# Minibinder swaps against a squalene/phytoene synthase family protein

Target, a squalene/phytoene synthase family protein from Rhodobacterales: MSIKPDLRAPLFVLYAFNLEIARAAWASQEPMVGQMRLQFWRDIVTQADENGSARYHEVGRPLAVLIREKRLDTEALDQMITARWWDLNKDGFDAPEAFRAQIEATAGNLMWLSAQALGAGETDRSLAQTWGFAQGLAAWFQAVPELEKRGCRPLYDGRPAAISGLARAALSDLRNTKPPRAPWTMVLRTAWQAEPLLKLAAKEPQRVADGALALSEFHKKRRLFFKALTGRP

Starting binder: HRLTKEEMIRELAKVPGASHEKIHEIVQRAREEGWSREEKLREGMKLRKEMLAAVKEVLRAAGLTPENERRVMEGFSEFLDELEAQL

Predicted structure:
Amino acid sequence: MSIKPDLRAPLFVLYAFNLEIARAAWASQEPMVGQMRLQFWRDIVTQADENGSARYHEVGRPLAVLIREKRLDTEALDQMITARWWDLNKDGFDAPEAFRAQIEATAGNLMWLSAQALGAGETDRSLAQTWGFAQGLAAWFQAVPELEKRGCRPLYDGRPAAISGLARAALSDLRNTKPPRAPWTMVLRTAWQAEPLLKLAAKEPQRVADGALALSEFHKKRRLFFKALTGRP
Amino acid sequence: HRLTKEEMIRELAKVPGASHEKIHEIVQRAREEGWSREEKLREGMKLRKEMLAAVKEVLRAAGLTPENERRVMEGFSEFLDELEAQL
């Protein structure tokens, strides 16, 4: 990740938190234990107190400090946690809105919180969430076979045309953003694969079901080189 | 008075933080007072027994079946193990 060292620590805390809540949802075969583990994190986020229940937790304490120091959006943090109910319940999605909300609550909020930690303001929220959604959708498409193996129904409509439509809509939204020349925008580089993966999913949506949605090593190198050359996210 | 599922979850969620804090205190005392390995294990086991007993009372107040209680206790003990590994 090509982010300056002094900006990496907040991102590591948020990414560690994201891993912790994902683990909480899958760590136990008993759903009630998963609910309790998630509630433990909700309490940490709500209290935001480095001297409270989280003070000896290696992720929880730095998270509480970060929330207070950067005035992080605690509603967004809570939404990241509660979105893991989908993992516990394995209910699937009944409508496009529920599917979109799941990705917004997880990847969208993670990008927004990452942007906040690096100095973004409320006027930047929509842009950060759009980039987070694109990254989240691409990653979700890559995860479909594994989610199905776990007994989940990860798509409300798995037909190629529907997958292609989702990919094209996210690409359109991403293309309509204009990132400012602000330091926080370096966080958008974490989503560098979103556009090429979504283009591939739009053109060849069968790759999602086949577990074949991936970039070649040449494509990865070319895209990273271009972003380094221009200095753009 | 039977606890709702939501009340039970909120009460249970408080225990891991309290347990983690108490284990940290035990570890600090053990270091300062020069406890043997056996003394550390005994105090740790005593605390774990107390924490699990508190969890069990909450589960019974919520009316869980014995089979569900056993499964939840097992999963809860695993979570406490994860938190202890950080110390």

Nothing was measured in a lab: every structure and every effect described here came from a computer prediction.

## Design 1: V72E

V72E, in binder helix 3, ranked about level with the starting binder, which remained the reference. Valine had rested against target E30 and M32. Glutamate kept the M32 contact but brought its negative charge near E30, apparently at little net cost.

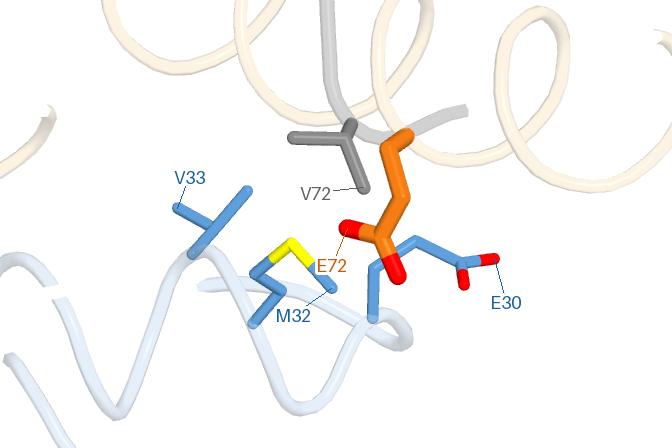
V72E near target E30, M32 and V33, with the old side chain gray, the new one orange and target residues blue. Dashes in these pictures mark polar contacts in a single prediction; the text follows the consensus of the predictions, so the two can differ.

## Design 2: H24L

Swapping H24 for leucine in helix 1 left the ranking essentially unchanged, and the swap was not kept. Both side chains lay against target Y56, suggesting that this contact did not need histidine's polar ring.

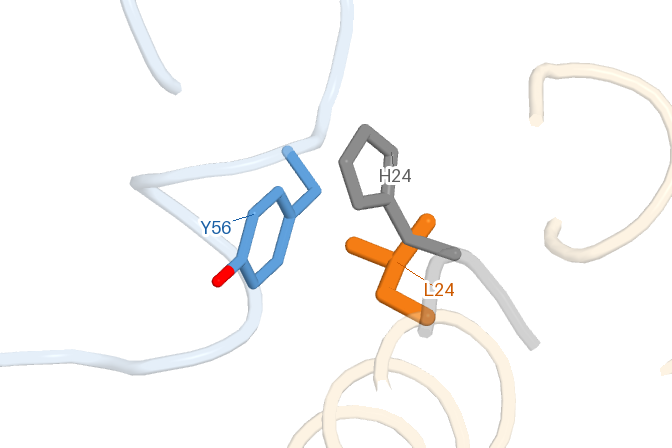
H24L beside target Y56.

## Design 3: L12A and F79L

With L12A in helix 1 and F79L in helix 3, the design ranked far worse and was dropped. Binder L12 had grazed target M36, while F79 had covered target M36, R37 and F40. The variant could not be placed reliably. Both swaps removed hydrophobic bulk, but their effects could not be separated.

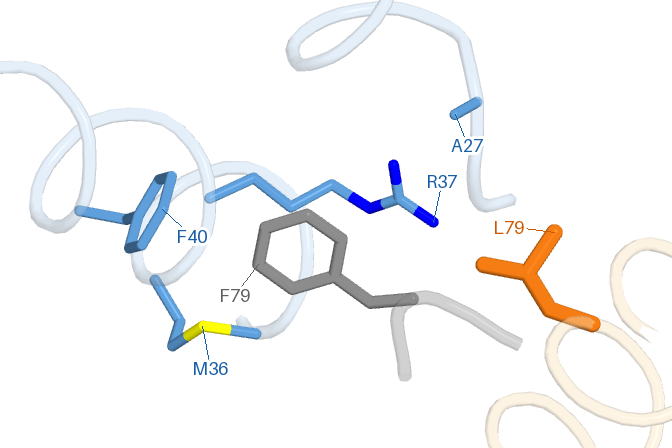
F79L overlaid on the earlier design's pose, with target A27, M36, R37 and F40.

## Design 4: V72P

V72P was predicted to bind far worse and was discarded. Valine's contacts with target E30 and M32 gave way to an uncertain binding position. Since glutamate had been tolerated here, the likely problem was proline itself, which lacks a backbone NH and may have distorted helix 3.

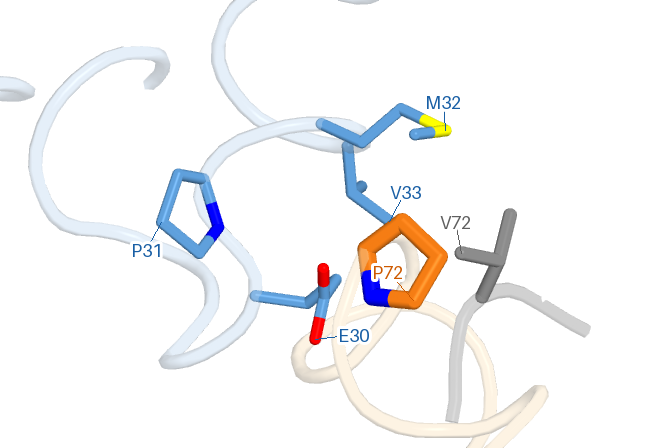
V72P overlaid on the earlier design's pose, with target E30, P31, M32 and V33.

## Design 5: H24R

H24R ranked worse, so the reference stood. Histidine had leaned on target Y56, but the arginine variant had no dependable placement, leaving no contacts to explain the decline.

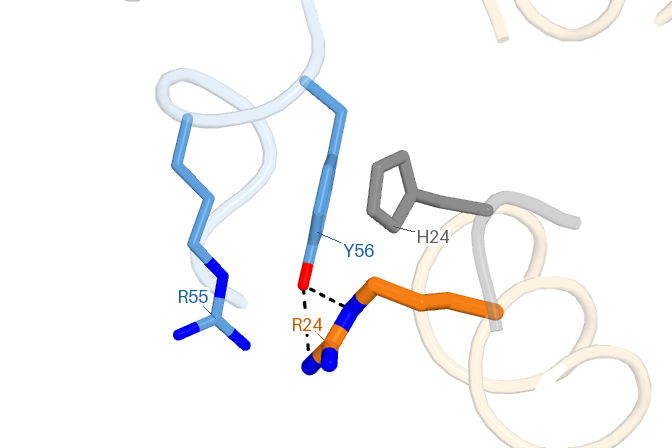
H24R near target R55 and Y56.

## Design 6: Q86H

Q86H, near the end of helix 3, was expected to be a weaker binder and was not kept. Glutamine had nestled against target H57 and E58, hydrogen bonding to H57 and the E58 backbone. The stiffer histidine may have been unable to match that geometry, though its placement was too uncertain to tell.

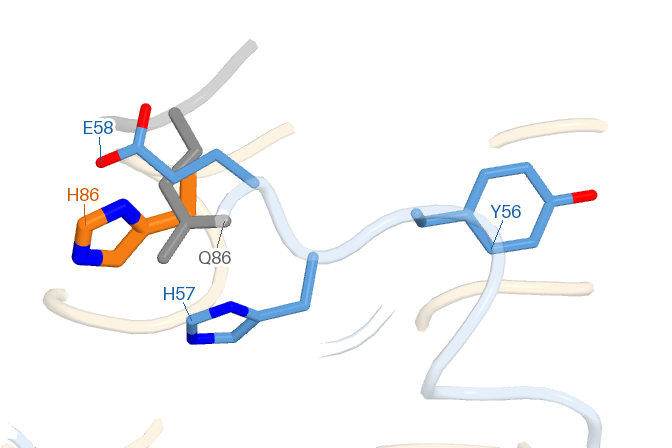
Q86H near target Y56, H57 and E58.

## Design 7: L12K

L12K ranked far worse and was dropped. Leucine had only brushed target M36, yet with lysine the complex could not be modelled with confidence. A charge may have been unwelcome beside this hydrophobic patch, or leucine may have supported the binder's own fold.

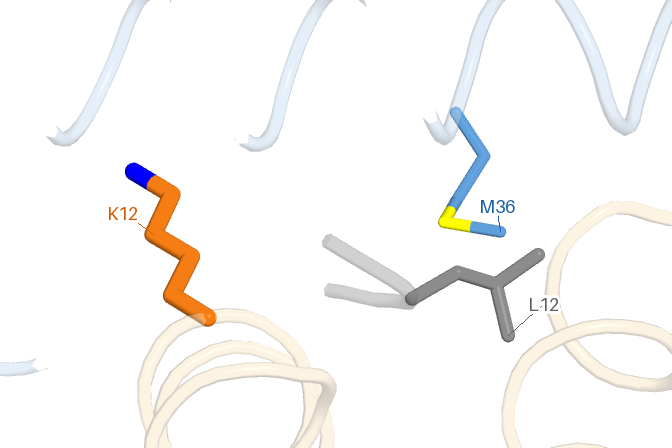
L12K overlaid on the earlier design's pose, with target M36.

## Design 8: P16Y and H20N

Together, P16Y and H20N in helix 1 were predicted to bind far better, and this design became the reference. Proline had met only target F40, whereas tyrosine spread across M36, R37 and F40. Binder position 20 traded its contact with target Y56 for a faint one with H57.

Elsewhere, binder R10 gained a salt bridge to target D43, and binder L12 reached target M32. Binder F79 lost target F40, and binder Q86 lost target H57. An aromatic ring suits methionine, phenylalanine and the flat face of arginine, making tyrosine a plausible cause, but this design did not isolate it.

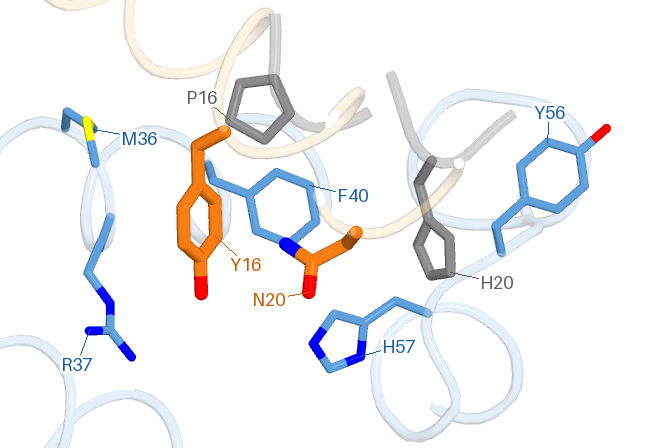
P16Y and H20N with target M36, R37, F40, Y56 and H57.

## Design 9: E21S and H24R

The helix 1 pair E21S and H24R made no real difference to the ranking and was not carried forward. Serine preserved glutamate's contact with target Y56. Arginine replaced histidine's firmer Y56 contact with light touches on target Y56, H57 and E58, and binder Y16 gained a hydrogen bond to target R37. H24R's earlier cost therefore seemed to depend on the surrounding sequence.

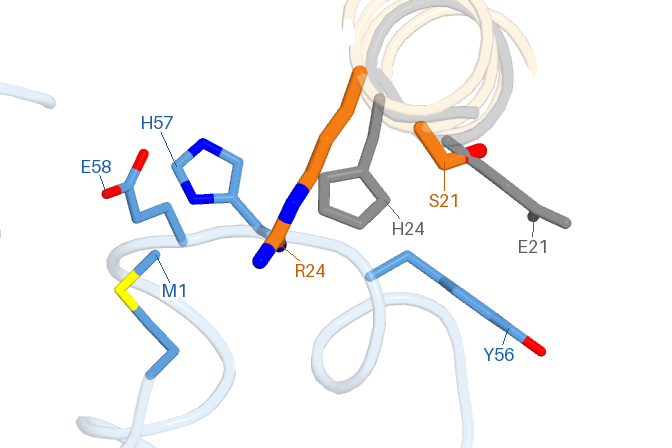
E21S and H24R with target M1, Y56, H57 and E58.

## Design 10: E21L and V72S

Combining E21L with V72S gave a design that ranked worse and was set aside. Leucine stayed against target Y56, as glutamate had. Serine lost valine's contact with target E30 and scarcely reached M32. Thinner coverage of M32 could explain the result, although E21L may also have contributed.

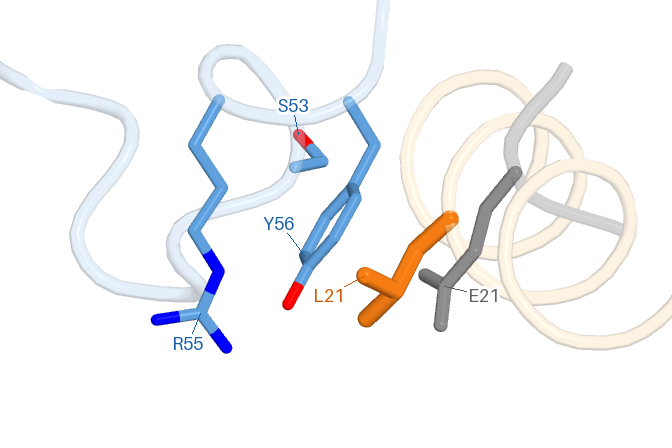
E21L beside target S53, R55 and Y56.

## Design 11: G17W

G17W, in helix 1, was predicted to bind worse and was not adopted. Glycine had just skimmed target F40, while tryptophan pressed against F40 and S53. The added contact did not explain the decline; the large ring may have crowded the site next to binder Y16.

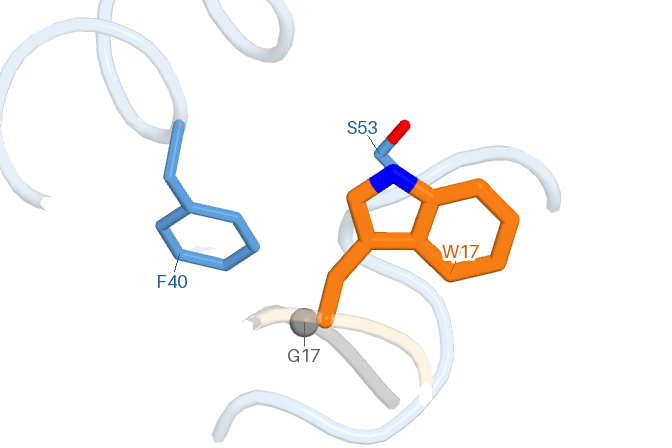
G17W with target F40 and S53.

## Design 12: Y16R and N20F

The design carrying Y16R and N20F was expected to be a weaker binder, and the reference held. Arginine gave up tyrosine's contacts with target M36 and F40 and placed a positive charge beside target R37. Phenylalanine engaged target F40, Y56 and H57, where asparagine had only grazed H57. Binder L12 also lost target M32, and binder R71 replaced V72 against target E30. Repulsion and loss of the ring at position 16 were plausible causes, though neither swap was tested alone.

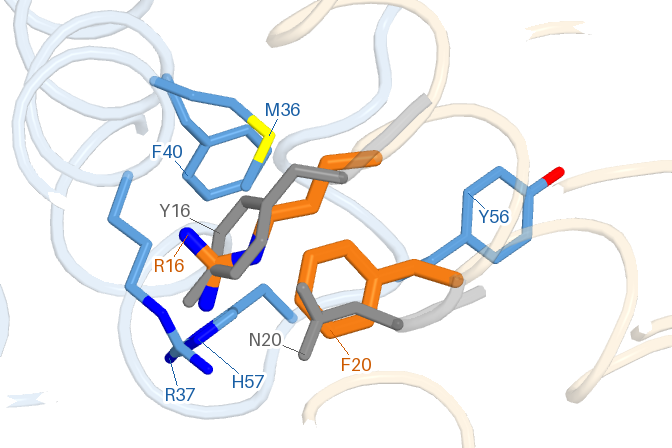
Y16R and N20F with target M36, R37, F40, Y56 and H57.

## Design 13: E78Q and E82M

E78Q with E82M, both in helix 3, ranked worse and was dropped. Binder position 78 went from lightly touching target A27 and S28 to touching only S28. E82 had formed salt bridges with target R23 and R37, but methionine found no lasting partner. Binder L64, in a loop, also left target M32. Removing negative charge near the target's arginines may have hurt, but the swaps were not separated.

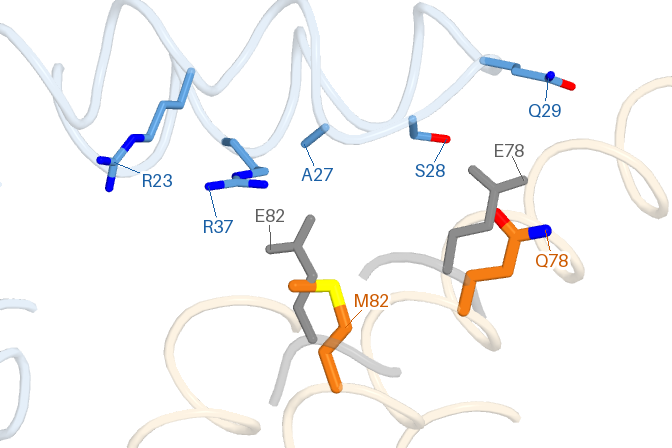
E78Q and E82M with target R23, A27, S28, Q29 and R37.

## Design 14: R42Q

R42Q, in helix 2, ranked better and became the new reference. Neither arginine nor glutamine made consistent contact with the target. Binder N20 settled against target H57, while binder E82 lost its salt bridge to target R37. The benefit was presumably indirect, and the contacts did not establish its cause.

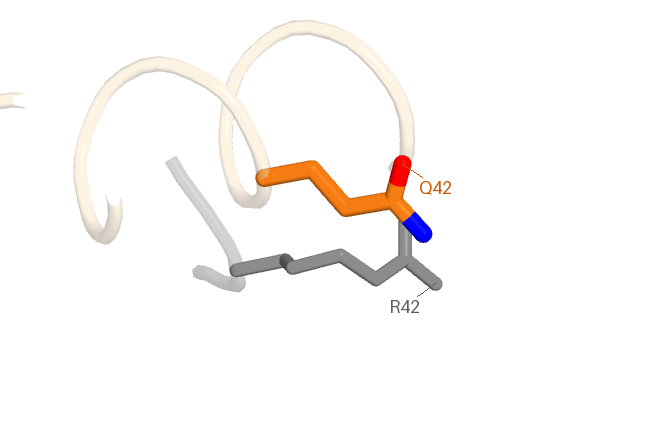
R42Q, with no target residue close enough to be drawn.

## Design 15: A18Y

A18Y, in helix 1, was predicted to bind worse and was left out. Alanine had glanced off target R55, but tyrosine made no persistent target contact, and binder N20 lost its hold on target H57. The extra bulk seemed to disturb a neighbor without adding anything.

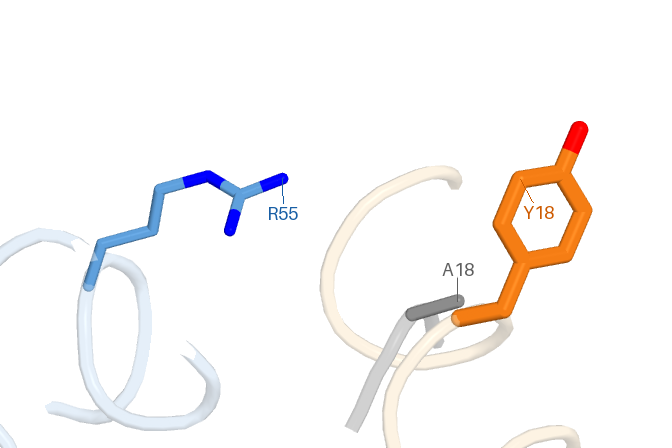
A18Y near target R55.

## Design 16: A18F

A18F also ranked worse than the reference and was not retained. Phenylalanine likewise lost alanine's light touch on target R55, and binder N20 again left target H57, although binder E82 regained its bridge to target R37. The shared result pointed to ring bulk rather than tyrosine's hydroxyl.

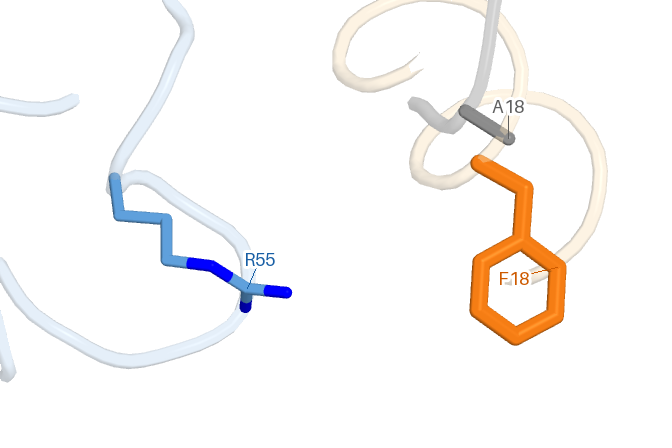
A18F near target R55.

## Design 17: L12I

L12I was expected to be a far weaker binder and was discarded. Leucine had spanned target M32 and M36, while isoleucine reached only M36. Binder I9 and V72 gained target M36 and binder F79 gained target R37, but binder Y16, N20 and V72 lost target F40, H57 and E30, respectively. Isoleucine is just as hydrophobic but branches nearer the backbone, so this position appeared to need leucine's shape.

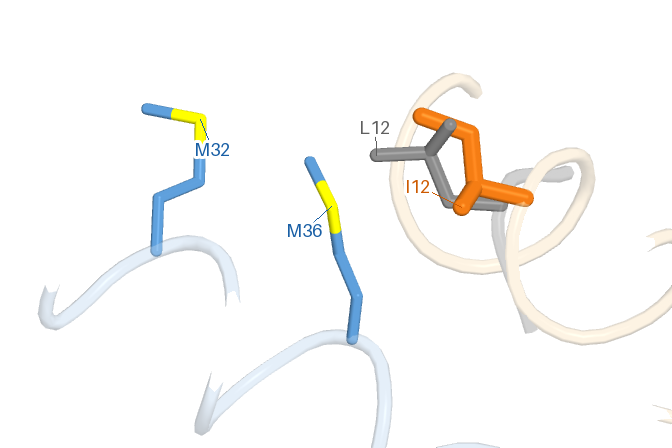
L12I with target M32 and M36.

## Design 18: N20H

N20H, which restored the starting residue, ranked better and became the reference. Histidine lay against target H57 as asparagine had, perhaps offering a better surface with its ring, and binder K14 gained a salt bridge to target E50. This suggested that design 8 had owed its gain to P16Y.

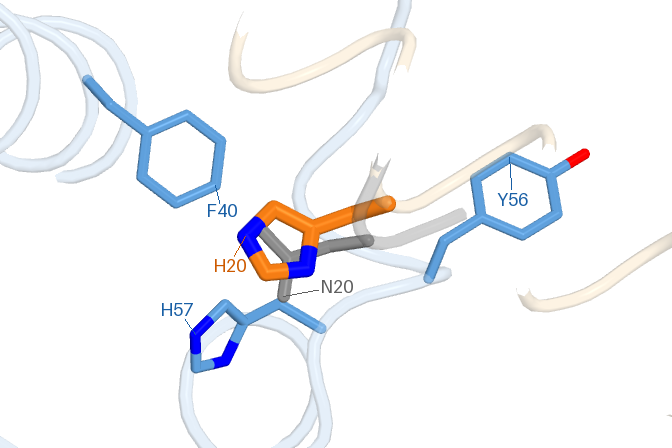
N20H with target F40, Y56 and H57.

## The resulting binder

Design 18 was the best overall: HRLTKEEMIRELAKVYGASHEKIHEIVQRAREEGWSREEKLQEGMKLRKEMLAAVKEVLRAAGLTPENERRVMEGFSEFLDELEAQL

It differed from the start only by P16Y and R42Q, ranked far better, and had a confidently predicted interface.

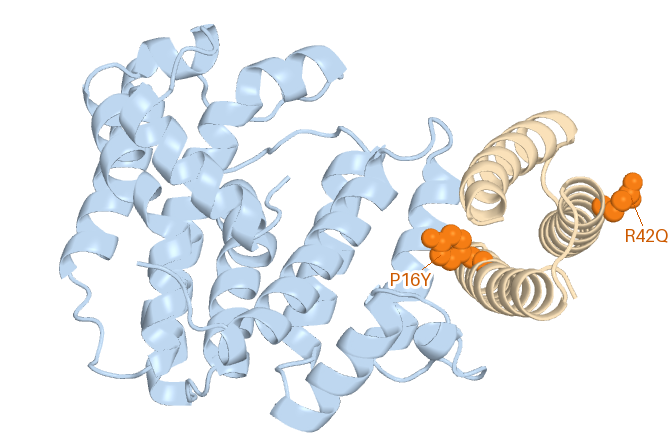
The whole final complex, with the target pale blue, the binder pale orange and side chains that differ from the start as orange spheres.

## What the predictions favored for this target

The predictions favored hydrophobic coverage of target M32, M36 and F40. Binder position 16 did best with tyrosine, which spanned target M36, R37 and F40 and hydrogen bonded to R37. Position 12 called for leucine, against target M32 and M36. Binder M8, I9, L64 and V72 also covered target M32, while binder F76 met target M36.

Around this core, histidine was preferred to asparagine at binder position 20, against target H57. Binder positions 21 and 24, on target Y56, tolerated some substitutions. Salt bridges joined binder R10, K14 and R71 to target D43, E50 and E30, respectively, though none was tested directly. Away from the interface, glutamine was favored over arginine at binder position 42.

The predictions argued against lysine or isoleucine at binder position 12, large rings at 17 or 18, proline at 72 and histidine at 86. With less certainty, because they came from paired swaps, they also disfavored shrinking binder L12 and F79, placing a positive charge beside target R37, and neutralizing binder E78 and E82.